# Designing a minibinder for ribosomal protein uS7

How can a small helical protein cover a surface that is partly greasy and partly polar? The site on small ribosomal subunit protein uS7 from Acidobacterium capsulatum posed this problem. It mixed aromatic rings and a methionine, which favor burial, with charged and amide groups, which need new partners when water is displaced.

Target sequence: MPRKGHIAKREVAPDPVYGSTLVTKFVNSMMWGGKKSTAQGIFYSAMTNLEQKGGDEAIKLFKKAVENCKPLLEVKTRRVGGANYQVPVEVNPERRTSLAIRWLVSYGRARGEKGMIEKLTNELLDAANGRGAAMKKKEDVHRMAEANKAFAHYRW

Starting binder sequence: GIEEVIKEAKEILNDDKLIKKYMSMDIKKILSFAIDLVKKAFKDISDEEEREQVFGYIQQLMNYLHEKDEEGTKEILKELIEYLEEILAE

Predicted complex (target, then binder):
Amino acid sequence: MPRKGHIAKREVAPDPVYGSTLVTKFVNSMMWGGKKSTAQGIFYSAMTNLEQKGGDEAIKLFKKAVENCKPLLEVKTRRVGGANYQVPVEVNPERRTSLAIRWLVSYGRARGEKGMIEKLTNELLDAANGRGAAMKKKEDVHRMAEANKAFAHYRW
Amino acid sequence: GIEEVIKEAKEILNDDKLIKKYMSMDIKKILSFAIDLVKKAFKDISDEEEREQVFGYIQQLMNYLHEKDEEGTKEILKELIEYLEEILAE
Repeated sequence: MPRKGHIAKREVAPDPVYGSTLVTKFVNSMMWGGKKSTAQGIFYSAMTNLEQKGGDEAIKLFKKAVENCKPLLEVKTRRVGGANYQVPVEVNPERRTSLAIRWLVSYGRARGEKGMIEKLTNELLDAANGRGAAMKKKEDVHRMAEANKAFAHYRW
Repeated sequence: GIEEVIKEAKEILNDDKLIKKYMSMDIKKILSFAIDLVKKAFKDISDEEEREQVFGYIQQLMNYLHEKDEEGTKEILKELIEYLEEILAE
């Protein structure tokens, strides 16, 4: 019987096809207006295409795409004495996963292909191979953080 | 000094071609430019609060240039100029 204040954080269930909590988190991020079955249909169709195009297991390519897009550093604005600073911070592992998923979904959606299945397939394939808009976003976030880290040495 | 930074910032603000030139620089060149501005400004500024504010403006300028945000770049250049002119009037 759980005690008040000791309720475990809710964990997402593994997905029914690959047994992966990462897949579930990804599909949850795709839900527009709360329609999980539509998001699942699009995702699993994209995974089928990913396997065919990528020449490797879909789940392996998918995990590689997400891993490649995880940022290690980002900038945060901090306010000190009325002044704003852009401070480079290490990204914790949970947020790294959330950001990678967010970028893959959002940049996938922004692609020019006709349907969402093809959009997502191509973004995941590109990301697995170190290319694509989600990868460019991750790299840009790192360059910004690294520049601000170097700039901080000149504060005094 | 501060006057050099004001002059340089005004030249950039008032020339759309120059703004686009700065926004086309890679991040390493933008960083070098931002560092140079801080060094020039800090020759004339010893007050910690003033240094922190100027540093923040130049940092934002660096980030807007990298993001290729022309409107943000113009806004922050105006704020930097105004602030530095206030320091000179003291």

All structures and outcomes here were computed, and no assay stood behind any verdict. Each mutant was built from the best design so far and compared with it. Swaps always refer to the binder.

Mutant 1. H66F replaced a histidine in the binder's fourth helix that hydrogen-bonded to target Asp140 and lay against Met144. The swap was predicted to strengthen binding and was kept. Phe66 gave up the hydrogen bond but touched target Asp140, Arg143 and Met144, suggesting that broad nonpolar cover was worth more here.

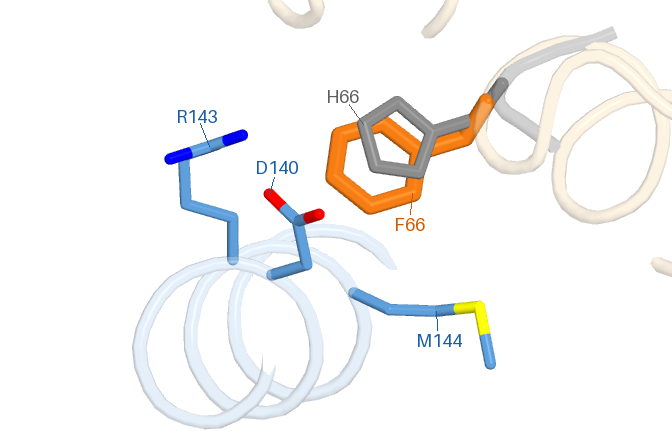
Binder swap H66F is shown beside target Asp140, Arg143 and Met144, with the old side chain gray, the new one orange and target residues blue. These views use one predicted model apiece and draw its polar contacts as dashes; only those that persist from model to model count as bonds in the text.

Mutant 2. I35M/F42L/M62L/N63R altered four contacts with the target: Ile35 with Phe151 and Tyr154, Phe42 with Trp156, Met62 with Asn148 and Phe151, and Asn63 with Met144 and, by hydrogen bond, Asn148. Computed binding went down. Binder Leu42 no longer reached the tryptophan, and Arg63 bonded to target Gln86 instead of Asn148. Either loss may have outweighed the new contacts.

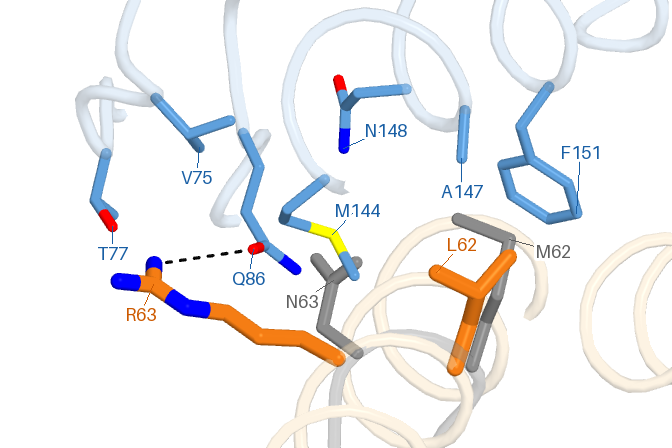
N63R and M62L are shown with target Gln86, Met144, Asn148 and Phe151.

Mutant 3. In I35E/Q53E/F55L/E82S, the outgoing Ile35 and Phe55 both touched target Phe151 and Tyr154, and Phe55 also reached Tyr85 and Arg155. Binder Gln53 only grazed the target, and Glu82 had no lasting contact. This was a far poorer predicted binder. Leu55 lost target Tyr85, while Glu35 lost Tyr154 and put a charge against Phe151, plausibly a costly place to shed water.

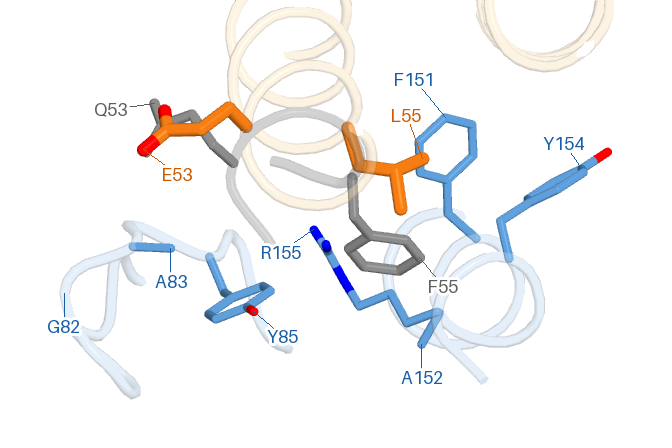
F55L and Q53E appear near target Ala83, Tyr85, Phe151 and Tyr154.

Mutant 4. K39R/F55K/G56A/F66Y changed binder Lys39, which rested on target Tyr154, and Gly56, which skimmed Asn84, along with the two phenylalanines just described. It was predicted to bind better and became the best design so far. Binder Lys55 lay against target Phe151 and Trp156, Val38 gained Trp156, and Tyr66 restored a hydrogen bond to Asp140. Lysine's long stem and positive tip can suit aromatic rings, though no swap could be credited alone.

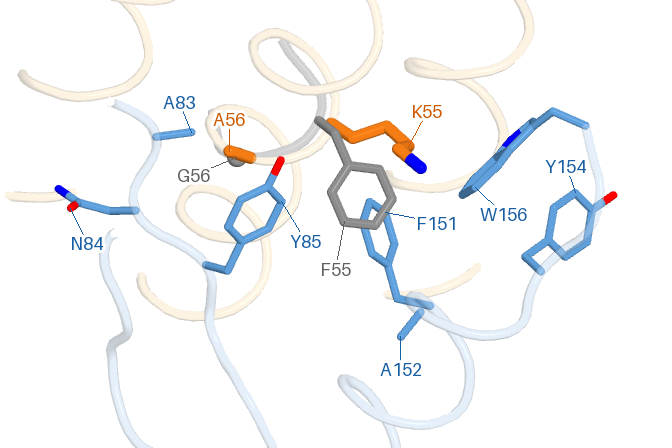
F55K and G56A are drawn with target Asn84, Tyr85, Phe151 and Trp156.

Mutant 5. R39K reversed one of those swaps, in the binder's third helix, where the arginine only brushed target Trp156. Computed binding was essentially unchanged, so Arg39 stayed. Lys39 hydrogen-bonded to target Tyr154 and touched both rings, a reminder that extra contacts need not bring a gain.

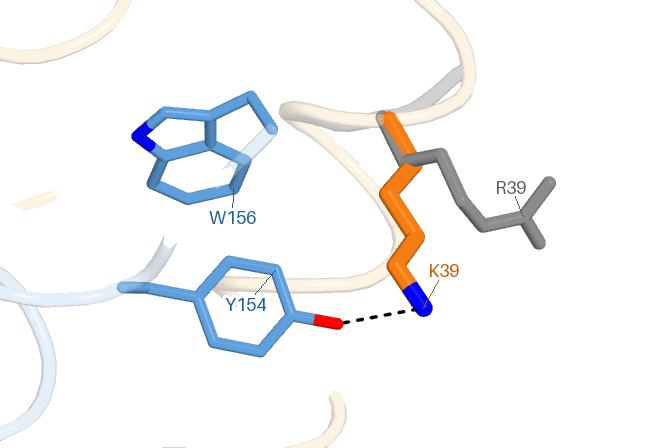
R39K is shown beside target Tyr154 and Trp156.

Mutant 6. I35L/V38A/Y66F/E85K replaced Ile35, against target Tyr154; Val38, against Phe151 and Trp156; Tyr66, bonded to Asp140; and the binder's noncontacting Glu85. The combination was predicted to weaken binding. Leu35 actually touched more target residues, while Phe66 lost the bond and target Arg143. Ala38 kept both aromatic neighbors but may have filled the space between them less well.

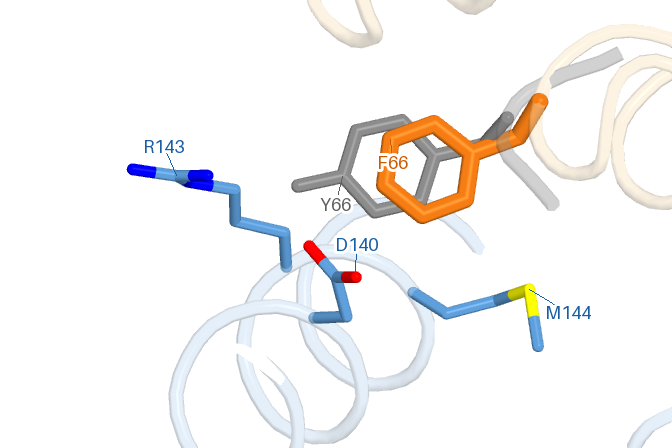
Y66F appears with target Asp140, Arg143 and Met144.

Mutant 7. Before I27E/E52S/K55R/A56V, binder Ile27 lay on target Arg143 and Ala147, Glu52 hydrogen-bonded to Tyr85, Lys55 touched Phe151 and Trp156, and Ala56 skimmed the Ala83–Tyr85 strand. Computed binding fell sharply. Val56 met target Tyr85 and Glu27 formed a salt bridge with Arg143, but Glu27 lost Ala147, Ser52 lost the hydrogen bond, and Arg55 lost Phe151. An exposed ion pair probably could not repay those losses.

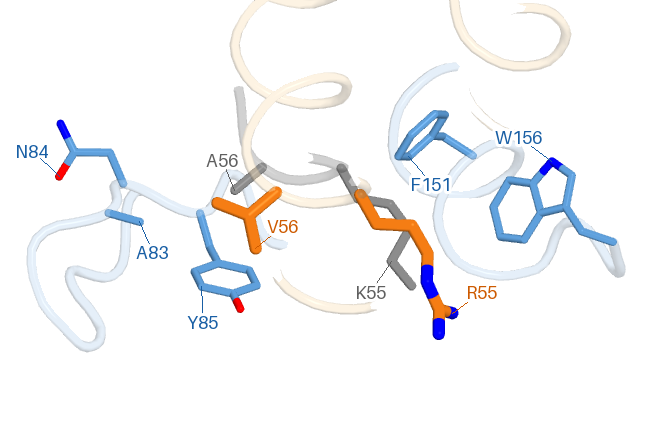
K55R and A56V are shown with target Tyr85, Phe151 and Trp156.

Mutant 8. I35R/D36K/A41S/A56G changed Ile35, beside target Tyr154, and Ala56, at the strand, plus two binder residues without lasting contacts. The mutant was predicted to bind worse. Arg35 reached target Tyr154 and Trp156, but binder Lys55 lost Phe151 and Tyr66 lost some contact with Asp140. Serine and glycine favor helices less than alanine does, which may have contributed.

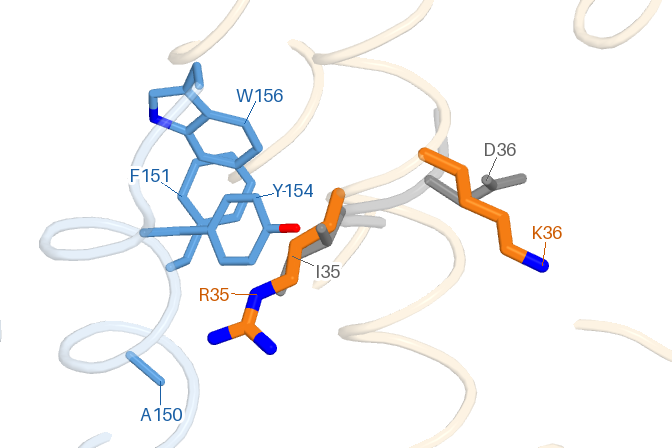
I35R and D36K are drawn near target Phe151, Tyr154 and Trp156.

Mutant 9. I30L/R39E/E48Q/Y66F combined swaps at noncontacting Ile30 and Glu48 with swaps at Arg39, which brushed target Trp156, and Tyr66, bonded to Asp140. It was a better predicted binder, and all four swaps were carried forward. Phe66 covered target Asp140 and Met144, and the backbone of binder Ile35 gained a hydrogen bond to Trp156, while Ile58 and Met62 left Phe151. The contacts did not clearly explain the gain, but Y66F had now appeared with opposite outcomes, so its companions evidently mattered.

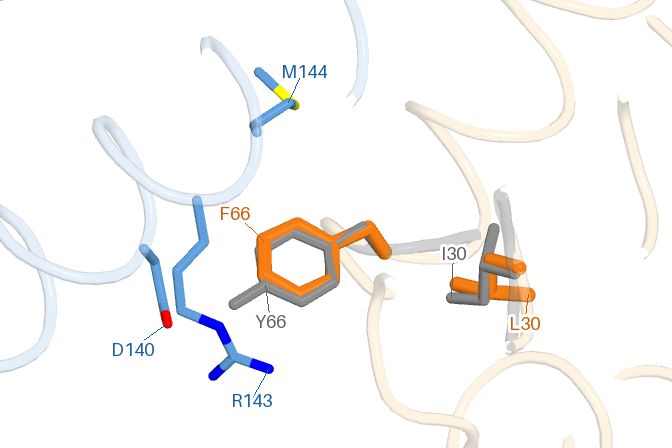
Y66F and I30L are shown with target Asp140, Arg143 and Met144.

Mutant 10. D26Y/I27D/F42V/K55V replaced loop residue Asp26, which grazed target Arg143; Ile27, on Arg143 and Ala147; Phe42, on Trp156; and Lys55, on Phe151 and Trp156. These swaps were predicted to weaken binding greatly. Asp27 paired with target Arg143 but lost Ala147, Val42 made no lasting contact, and Val55 shifted to Tyr154. The short valines probably left Trp156 poorly covered.

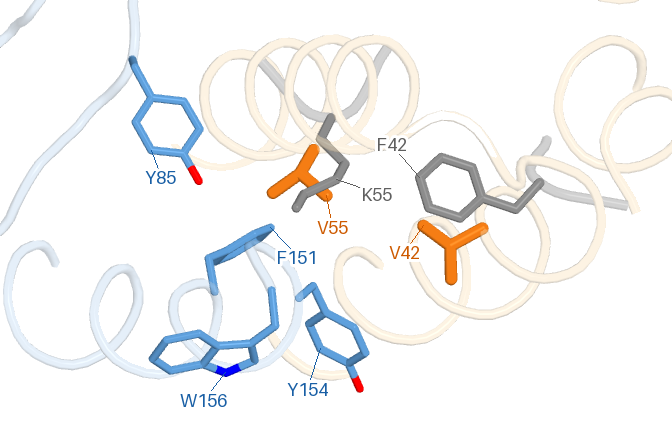
K55V and F42V appear with target Phe151, Tyr154 and Trp156.

Mutant 11. E39S/K55A/Q59Y/N63A changed Glu39, near target Trp156, and Lys55, on the aromatic pair, together with two amides. Binder Gln59 and Asn63 both hydrogen-bonded to target Asn148, and Gln59 also bonded to the Gln86 backbone. Computed binding dropped steeply. The model could not place this binder reliably, so blaming the loss of the amides remained a guess.

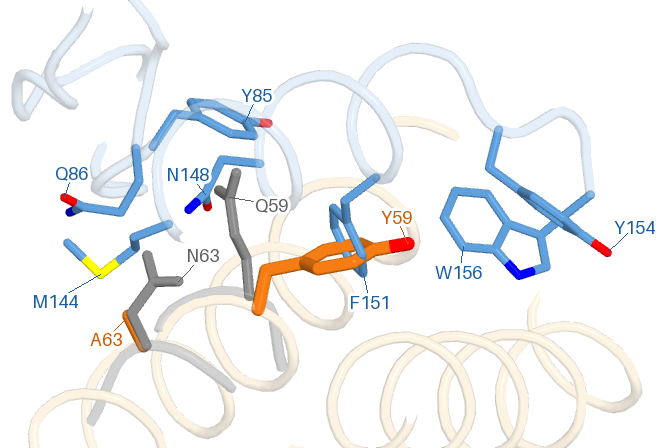
Q59Y and N63A, laid onto the earlier design's pose, are shown with target Gln86, Met144, Asn148 and Phe151.

Mutant 12. I27V/E39R/Q53E/N63L altered binder contacts with target Arg143 and Ala147 (Ile27), Trp156 (Glu39, faintly), Ala83 (Gln53), and Met144 and Asn148 (Asn63). The result was a poorer predicted binder. Arg39 gained a hydrogen bond to target Tyr154, but Val27 lost Ala147, Glu53 lost Ala83, and Leu63 turned to Val75. Binder Gln59 also lost its bond to the target backbone, so a loosened polar network was one possible cause.

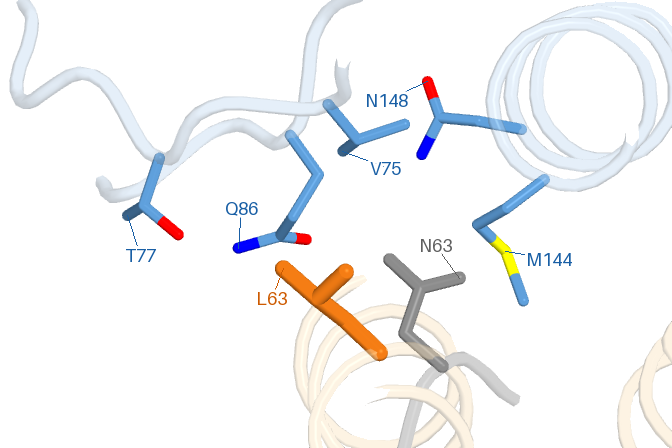
N63L is drawn with target Val75, Gln86, Met144 and Asn148.

Mutant 13. V38I/E39M/E52I/Q53D replaced Val38, on target Phe151 and Trp156; Glu39, near Trp156; Glu52, hydrogen-bonded to Tyr85; and Gln53, on Ala83. It was predicted to bind much worse. Ile38 kept both rings, but Ile52 touched target Tyr85 without bonding, and binder Ile35 lost its backbone bond to Trp156. Those missing polar links may explain the decline.

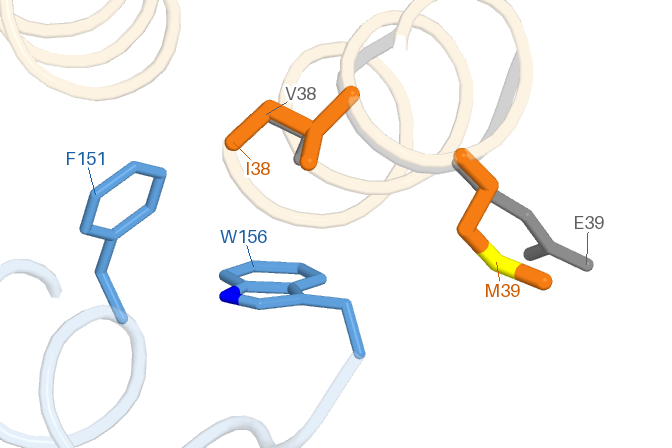
V38I and E39M are shown beside target Phe151 and Trp156.

Mutant 14. I27L/E39I/F42V/N63D revisited Ile27, on target Arg143 and Ala147; Glu39 and Phe42, by Trp156; and Asn63, bonded to Asn148. Computed binding went far down, and no dependable placement emerged. Aspartate lacks asparagine's side-chain hydrogen-bond donor, and valine lacks phenylalanine's reach, but neither explanation could be checked.

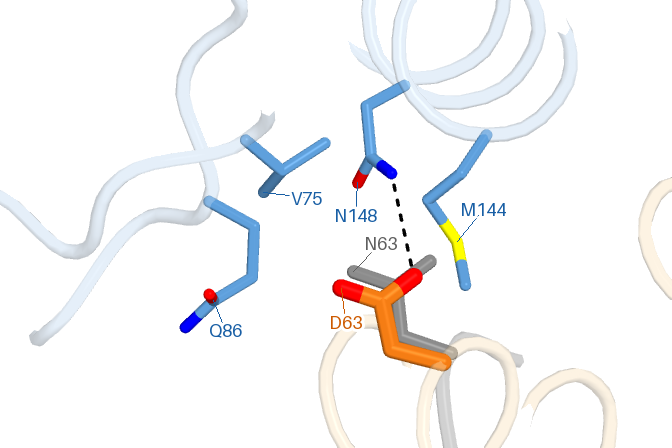
N63D appears near target Gln86, Met144 and Asn148.

Mutant 15. Q59R alone replaced the glutamine that touched target Phe151 and bridged Asn148 and the Gln86 backbone. This swap was predicted to weaken binding severely. Arg59 kept the backbone bond and the Phe151 contact but lost the bond to Asn148. A longer, charged side chain probably fitted poorly in this central space.

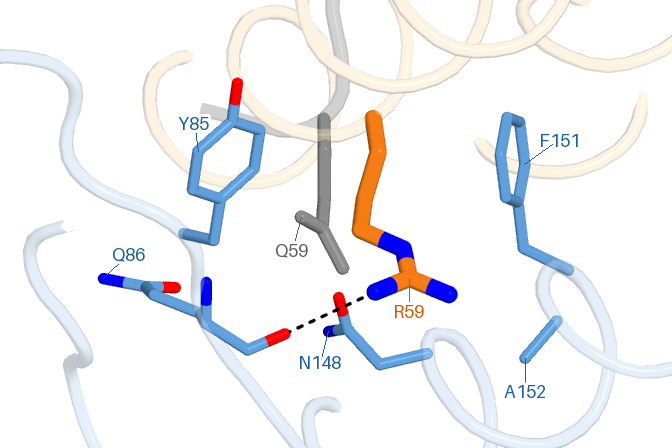
Q59R is shown with target Gln86, Asn148 and Phe151.

Mutant 16. A34V/A56I/Q59L/E67W replaced Ala34, on target Phe151; Ala56, by the strand; the bridging Gln59; and Glu67, on Met144. Predicted binding held about level, and the swaps were not kept. Binder Leu59 fitted against target Gln86, Asn148 and Phe151, Ile56 met Tyr85, and Trp67 reached Lys137, Asp140 and Val141. Added nonpolar contact may have offset the hydrogen bonds lost at binder positions 59 and 63.

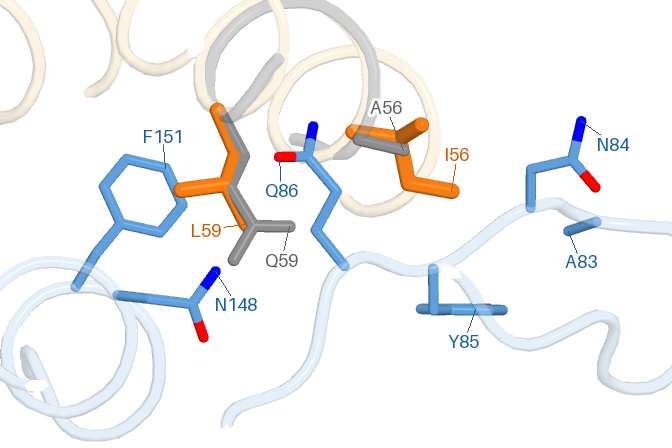
Q59L and A56I are drawn with target Tyr85, Gln86, Asn148 and Phe151.

The best design overall was mutant 9, carrying I30L/K39E/E48Q/F55K/G56A/H66F relative to the start. It was a far better predicted binder than the starting design, with a confidently modelled interface.

Final binder sequence: GIEEVIKEAKEILNDDKLIKKYMSMDIKKLLSFAIDLVEKAFKDISDQEEREQVKAYIQQLMNYLFEKDEEGTKEILKELIEYLEEILAE

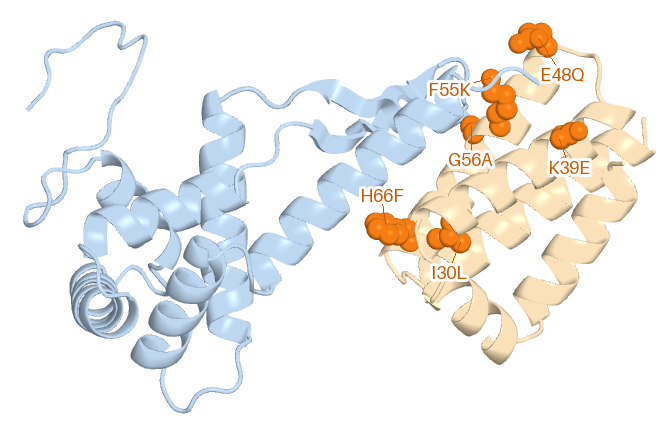
The final complex shows the target in pale blue and the binder in pale orange, with side chains that differ from the start as orange spheres.

For this target, the predictions favored nonpolar cover around a few polar links. Binder Leu31, Ala34, Ile35, Val38 and Phe42 covered target Phe151, Tyr154 and Trp156, helped by the long Lys55. Nonpolar Ile27 suited target Ala147 and Arg143, and phenylalanine or tyrosine at binder position 66 suited the surface around Met144. Binder Glu52 supplied hydrogen bonds to target Tyr85, and the neutral amides Gln59 and Asn63 supplied them to Asn148. Leucine at 59 was tolerated alongside other nonpolar swaps.

The clearest thing to avoid was arginine at binder position 59. The predictions also went against charges at 27 or 35, smaller side chains at 42, short ones at 55, and replacements for Glu52 or Asn63, although that evidence came only from combined swaps.